Q: The target is recombination protein NinB from Alcaligenaceae: MDKQVFVLSSSQVRRNAVLAVMEAGDNMRVEIKPKGRTPAQNAFSHAWYEEISEAFPEDDELGWKCYCKLHHGVPILRAEDEEFRLAYDGTIKGLAYEQKLLAMRVFPVTSRMNVGQLTKYANAVRDDFAARGLLLEVKGA

The starting nanobody, numbered sequentially along its chain, is: QVQLVESGGGLVQVGGSLRLSCVVSGSTFSDDNIGWYRQAPGKRREMVADIFPNGRIFYAGSVKGRFTISRDNAKKTSYLQMNNVKPEDTGVYYCRLFDGDYYWGQGTQVTVSS

Structure prediction before any mutation:
């Protein structure tokens, strides 16, 4: 049973979503929620960490993800999310650098981001690694 | 309050050398990432070199092999040694510190002349 997702961006898509609900079998669940990250946005972010780790073998994929969360994700959320800023400043900000990286393995950063914040994050990561000689590409439009 | 002060900029001949300094106050420094960025007239600010607390160093491709970044934690100072400078290296050089927030210095002008 495949998951169906509709972004209600037009009358036609809205009508298609209604039809899908009417044609759904019993024991199906319907979720209506604000537009979030696209599957493509999630996929390219994870593909980027793998690509980074291949170009820069000083760390593995998880290590580079933690670097990106700390260096590019934390500044965005500290500026735009007061609850995050207070929690981060009260717990992680005072740690030694290696301890900050360790905390990023479990501390929610990108999972707290809306679409606009994730776009800023992706741009910052791309710009950072372009400056280091790695051109990270967004697949498809 | 974190403050960064760059110095050492000036006029340098093509092929010459120059050393920039960034003195940091109001931070622990030893646990902070330090970077050097530059901005040429009409262009975006770009990363030049980056040095992490754990000793990892990264360079922009255009300066690799010519520039060397270093840090002295006792003096809370980062250095950028610029060797074999080219006209393309002309610009304002900024020091940047990251401790969970980003802090920038005022910049120091480097002008490469023939």
């Amino acid at each position: 049973m495949d998951k169906q997702v509709f972004v209600l961006s037009s009358s036609q898509v809205r009508r298609n979503a209604v039809l899908a609900v009417m044609e759904a079998g019993d024991n199906m669940r319907v979720e209506i929620k604000p537009k979030g990250r696209t599957p493509a946005q999630n996929a390219f972010s994870h593909a980027w960490y793998e690509e980074i780790s291949e170009a820069f073998p000083e760390d593995d994929e998880l290590g580079w993800k933690c670097y990106c969360k700390l260096h590019h994700g934390v500044p965005i959320l500290r500026a735009e999310d007061e609850e995050f800023r207070l929690a981060y400043d009260g717990t992680i900000k005072g740690l030694a650098y290696e301890q900050k990286l360790l905390a990023m393995r479990v501390f929610p950063v990108t999972s707290r981001m809306n679409v606009g914040q994730l776009t800023k994050y992706a741009n910052a990561v791309r710009d950072d690694f372009a400056a280091r000689g790695l051109l990270l590409e967004v697949k498809g439009a | 309050q974190v403050q960064l002060v760059e110095s050492g900029g000036g006029l340098v001949q093509v092929g010459g050398s120059l050393r920039l300094s960034c003195v940091v106050s109001g931070s622990t420094f030893s646990d902070d990432n330090i970077g050097w960025y530059r901005q040429a007239p009409g262009k975006r600010r770009e990363m030049v070199a980056d040095i992490f607390p754990n000793g990892r160093i990264f360079y922009a491709g255009s300066v690799k092999g010519r520039f060397t970044i270093s840090r002295d934690n006792a003096k809370k100072t980062s250095y950028l040694q610029m060797n074999n400078v080219k006209p393309e290296d002309t610009g304002v050089y900024y020091c940047r510190l990251f401790d969970g927030d980003y802090y920038w210095g005022q910049g120091t002008q480097v002008t490469v002349s023939s």

A: All structures and binding outcomes here are computed predictions, not measurements.

Q: The first candidate combines F58->Y in the binder's CDR2 with Y102->R in CDR3. F58 rests against target W64 and R132, while Y102 contacts target H71 and P75 and hydrogen-bonds to the H71 backbone. Is predicted binding gained or reduced?

A: Reduced, so the starting design remains the parent, the one each candidate is built from. No reliable bound arrangement emerges, and the loss cannot be assigned to either substitution alone.

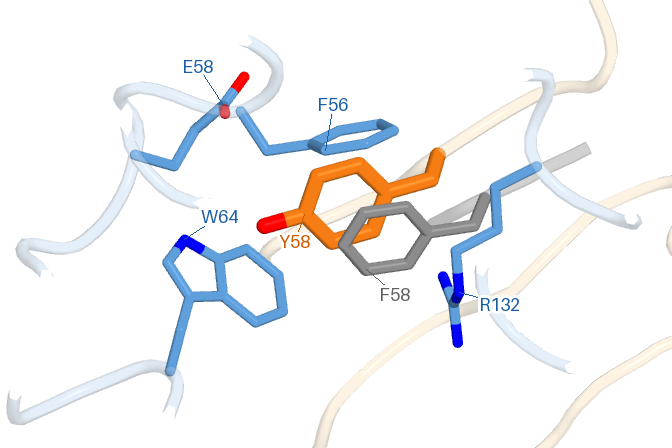
Binder F58->Y, with the old side chain gray, the new one orange, and target F56, E58, W64 and R132 blue. Throughout, dashed lines are the polar contacts of just the one model drawn; the text counts only contacts that most of the models share.

Q: F52 in CDR2 lies against target Y67, H71 and Y97. Does the F52->S variant lose predicted affinity?

A: Yes, a great deal. The binder can no longer be placed with confidence. A small, polar serine probably cannot replace a phenyl ring among these aromatic side chains.

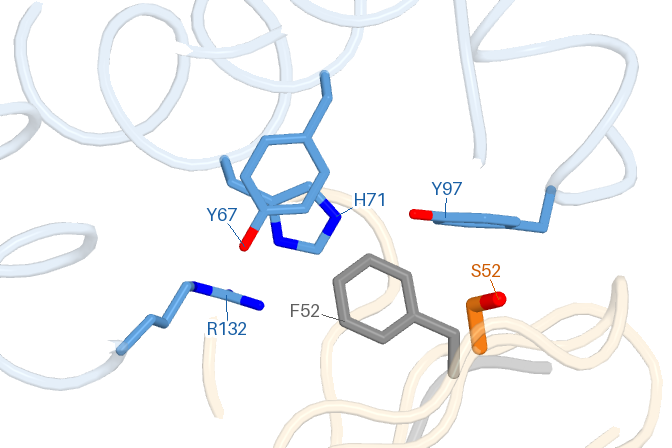
Binder F52->S with target Y67, H71, Y97 and R132.

Q: Should I expect F58->M, replacing the binder's ring beside target W64 and R132, to leave binding intact or change it?

A: Expect a change for the better, and this candidate becomes the parent. Methionine keeps target W64 and trades R132 for F56 and E58. Its flexible, nonpolar chain may fit this patch better than a rigid ring.

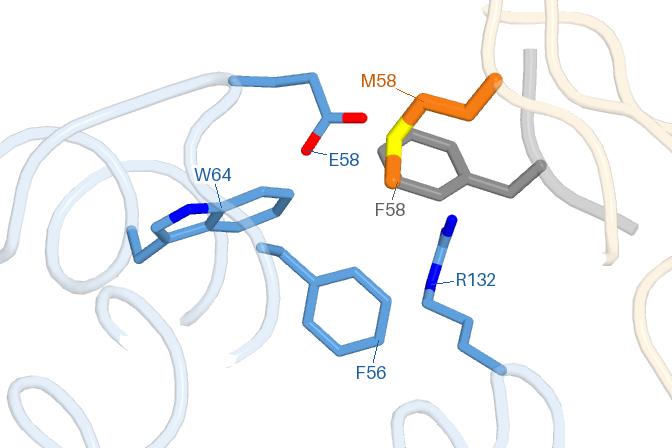
Binder F58->M with target F56, E58, W64 and R132.

Q: In this parent, binder Y102 touches target H71 and H72 and hydrogen-bonds to H71. Is modelled binding gained or reduced with Y102->F?

A: Reduced. Phenylalanine still meets both histidines but makes no hydrogen bond, which suggests that the tyrosine hydroxyl contributes.

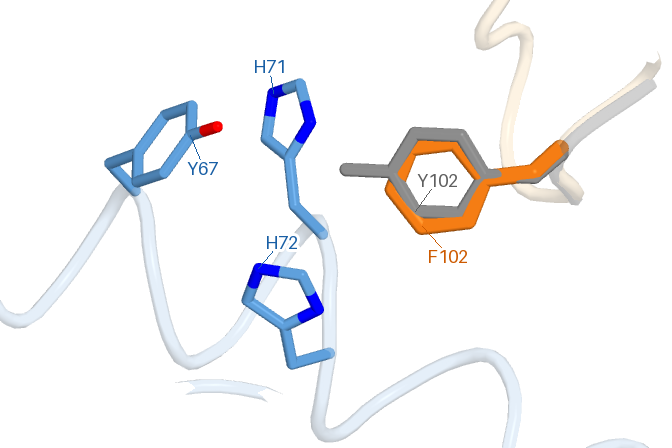
Binder Y102->F with target Y67, H71 and H72.

Q: F98 in CDR3 sits against target L70 and H71. Is the F98->V variant predicted to lose affinity?

A: Yes, heavily, and its placement on the target is uncertain. Valine is also hydrophobic, but is probably too short to cover the same surface.

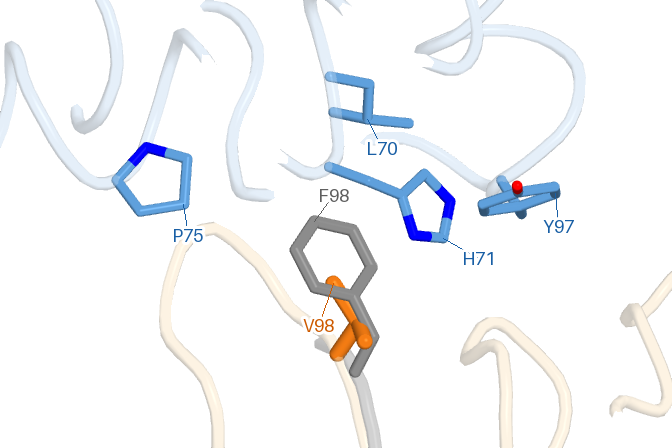
Binder F98->V with target L70, H71, P75 and Y97.

Q: Y102->N replaces the binder's tyrosine at target H71 and H72 with a small amide. Should I expect binding to hold or change?

A: It is predicted to worsen. Asparagine only grazes target H71. Together with the phenylalanine result, this suggests that the position needs both the ring's reach and its polar tip.

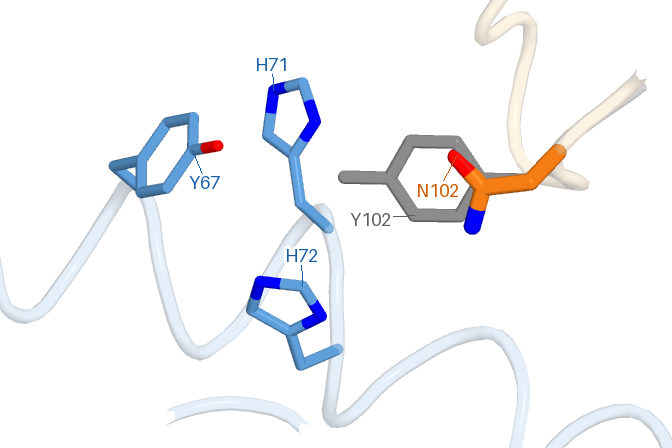
Binder Y102->N with target Y67, H71 and H72.

Q: D31 in CDR1 touches target A96, and N54 in CDR2 contacts and hydrogen-bonds to target E98. Is computed binding gained or reduced with D31->N and N54->D together?

A: Gained, and both pass into the new parent. Binder N31 lies against target A96 and Y97 and hydrogen-bonds to the backbone of L95 and Y97. Binder D54 still touches target E98 without the hydrogen bond, and binder R56 stops resting on target E58. The N31 amide, which can donate hydrogen bonds as aspartate cannot, is a plausible cause, but neither substitution is tested alone.

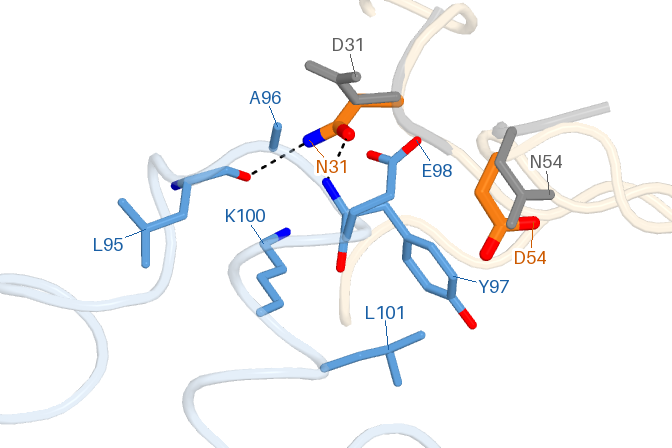
Binder D31->N and N54->D with target L95, A96, Y97, E98, K100 and L101.

Q: In CDR2, D50 forms a salt bridge with target R132, while I57 has no consistent partner. Does the variant with D50->E and I57->F lose predicted affinity?

A: No, it is roughly preserved, and the parent stays. Binder E50 keeps the salt bridge and F57 merely brushes target E58, so the interface seems little altered.

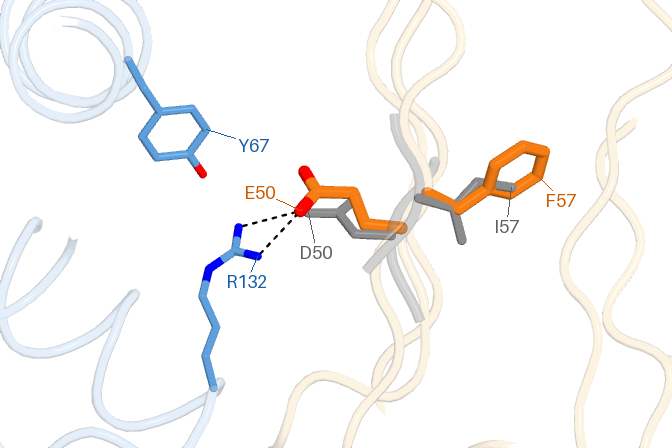
Binder D50->E and I57->F with target Y67 and R132.

Q: Binder F52 now contacts target Y67 and Y97, and binder D54 touches target E98. Should I expect F52->P with D54->E to leave binding intact?

A: No, expect it to be much weaker. Proline reaches only target Y97, and the glutamate sits close to the likewise negative target E98. Binder N31 loses its hold on target L95 and Y97, although binder N33 and Y102 gain contacts. The missing ring, a distorted loop or charge repulsion could each contribute.

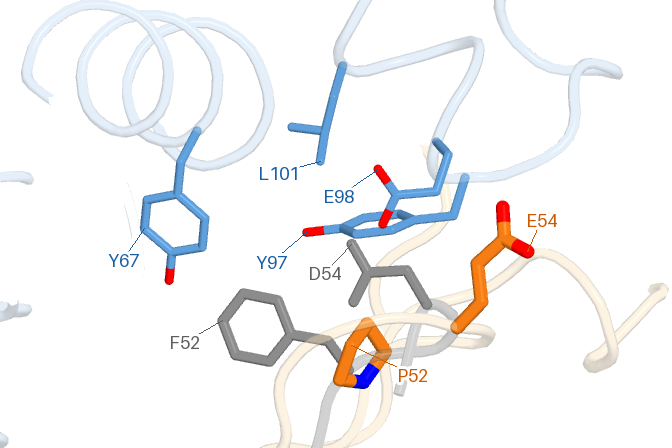
Binder F52->P and D54->E with target Y67, Y97, E98 and L101.

Q: D54->R reverses the binder's charge next to target E98. Is predicted binding gained or reduced?

A: Reduced. The arginine forms a salt bridge with target D59 instead, and the binder shifts. New contacts appear, but binder N31 loses its hydrogen bonds to the backbone of target L95 and Y97 and its contact with A96. The rearrangement may cost more than the charge pair provides.

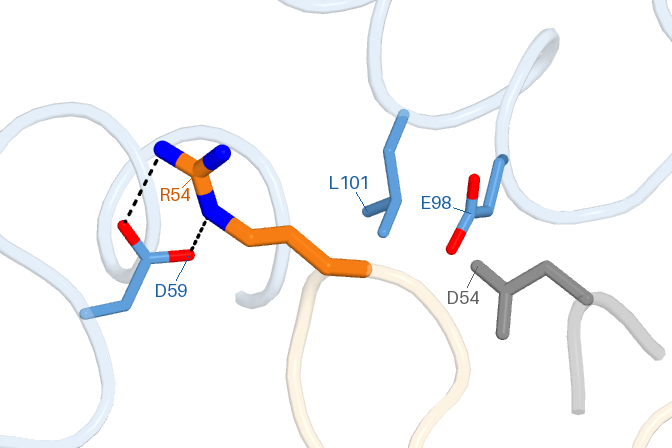
Binder D54->R, with the old binder overlaid on the new pose, beside target D59, E98 and L101.

Q: G100 in CDR3 makes only glancing contact with target P75. Does the G100->D variant lose modelled affinity?

A: No, it gains in the prediction and becomes the parent. The aspartate forms salt bridges with target K93 and K100, and both touches and hydrogen-bonds to target Y88. A carboxylate suits these lysines, apparently enough to outweigh the lost salt bridge between binder D101 and target R78.

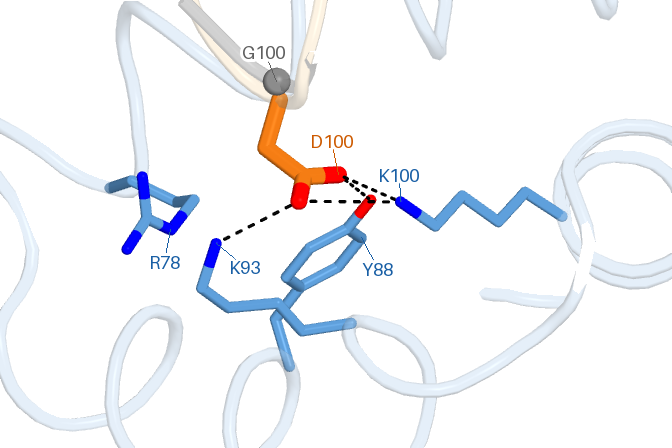
Binder G100->D with target R78, Y88, K93 and K100.

Q: P53 in CDR2 rests on target Y97. Should I expect P53->Y to leave binding intact or change it?

A: Expect a large change for the worse. Tyrosine contacts target Y97 and E98, while binder D54 leaves E98 and binder N33 trades target H71 for Y97. The ring may displace its neighbours, or the loop may need proline's rigidity.

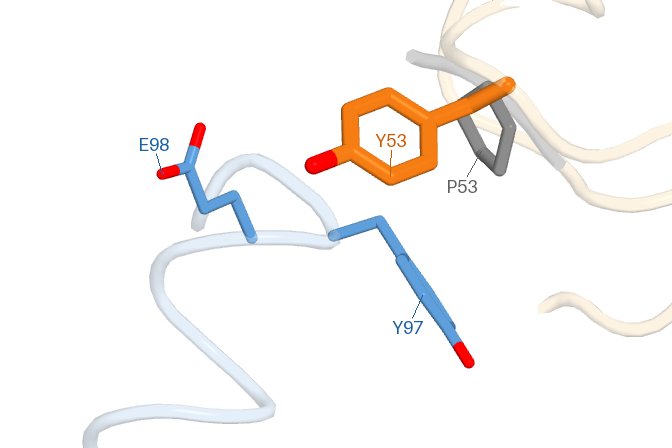
Binder P53->Y with target Y97 and E98.

Q: Binder D100 engages target Y88, K93 and K100. Is computed binding gained or reduced with D100->F?

A: Sharply reduced. Phenylalanine lies against target R78 and K93, and binder Y102 gains a hydrogen bond to the target H71 backbone, but the aspartate's salt bridges and hydrogen bond are gone. This basic patch seems to reward complementary charge over nonpolar bulk.

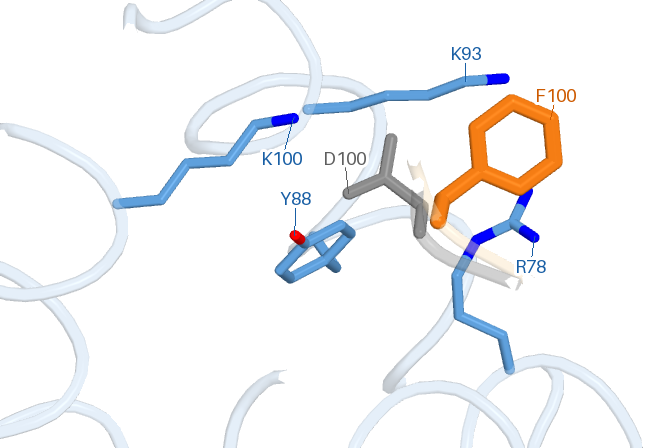
Binder D100->F with target R78, Y88, K93 and K100.

Q: Binder D54 touches target E98, bringing like charges close. Does the D54->W variant lose predicted affinity?

A: No, it stays about the same, and the parent keeps D54. Tryptophan also leans on target E98. Removing the charge brings no clear benefit, so the repulsion may be minor here.

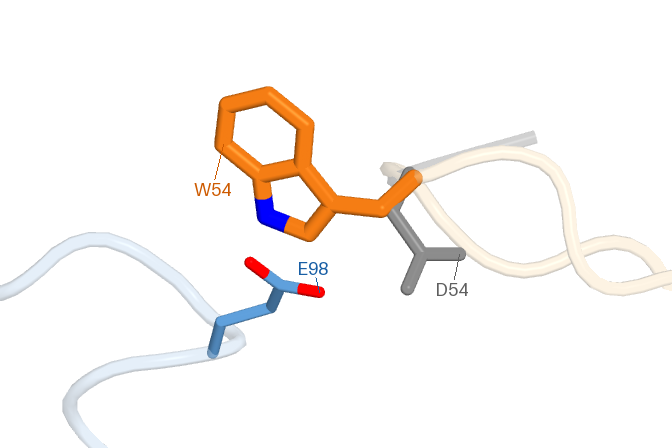
Binder D54->W with target E98.

Q: D99 in CDR3 now scarcely reaches target K100. Should I expect D99->E to leave binding intact or change it?

A: Expect it to stay essentially intact, and the parent is retained. Glutamate finds no lasting contact, while the backbone of binder D54 gains a hydrogen bond to target E98. The side chain at binder position 99 probably contributes little.

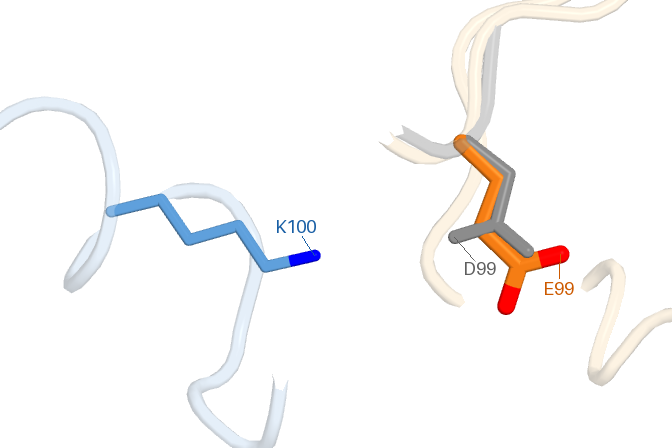
Binder D99->E with target K100.

Q: P53->W replaces the binder's proline on target Y97. Is predicted binding gained or reduced?

A: Reduced. Tryptophan contacts target Y97 and E98, and binder N33 and R56 gain hydrogen bonds, but binder N31 loses its own to the backbone of target L95 and Y97. An aromatic residue here again seems to disturb nearby contacts. The contacts do not explain why tryptophan costs less than tyrosine.

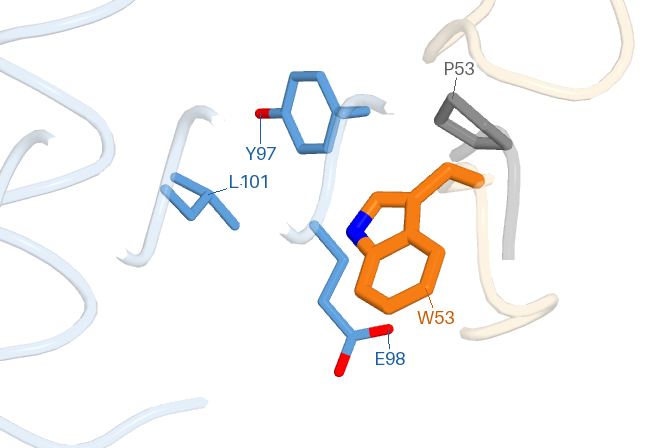
Binder P53->W with target Y97, E98 and L101.

Q: Which design comes out best overall?

A: The parent carrying D31->N, N54->D, F58->M and G100->D. It is predicted to bind far better than the start, with a confidently modelled interface: QVQLVESGGGLVQVGGSLRLSCVVSGSTFSNDNIGWYRQAPGKRREMVADIFPDGRIMYAGSVKGRFTISRDNAKKTSYLQMNNVKPEDTGVYYCRLFDDDYYWGQGTQVTVSS

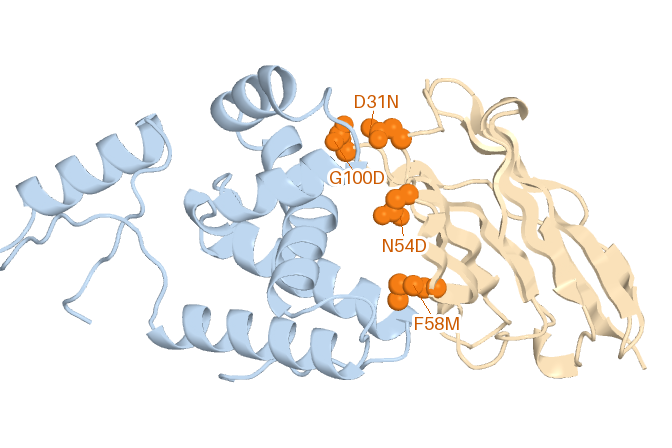
The whole final complex, with the target pale blue, the binder pale orange and side chains that differ from the start as orange spheres.

Q: What does this target want from a binder?

A: The predictions favor aromatic side chains on the target's ring-rich surface: binder F52 against target Y67 and Y97, binder F98 against target L70 and H71, and binder Y102, hydroxyl included, at target H71 and H72. They also favor a flexible methionine at binder position 58, beside target F56 and W64, and a compact proline at 53, on target Y97.

Among polar contacts, they favor an aspartate at binder position 100, facing target Y88, K93 and K100. The best design also has an acid at 50, paired with target R132, and an amide at 31, bonded to the target backbone, though the amide's benefit is seen only alongside N54->D.

Binder position 54 tolerates tryptophan, 99 tolerates glutamate, and D50->E with I57->F is about neutral. The predictions argue against shrinking the binder's rings at 52, 98 or 102, putting large aromatics at 53 or 100, or placing arginine at 54, where a new salt bridge comes with the loss of existing contacts.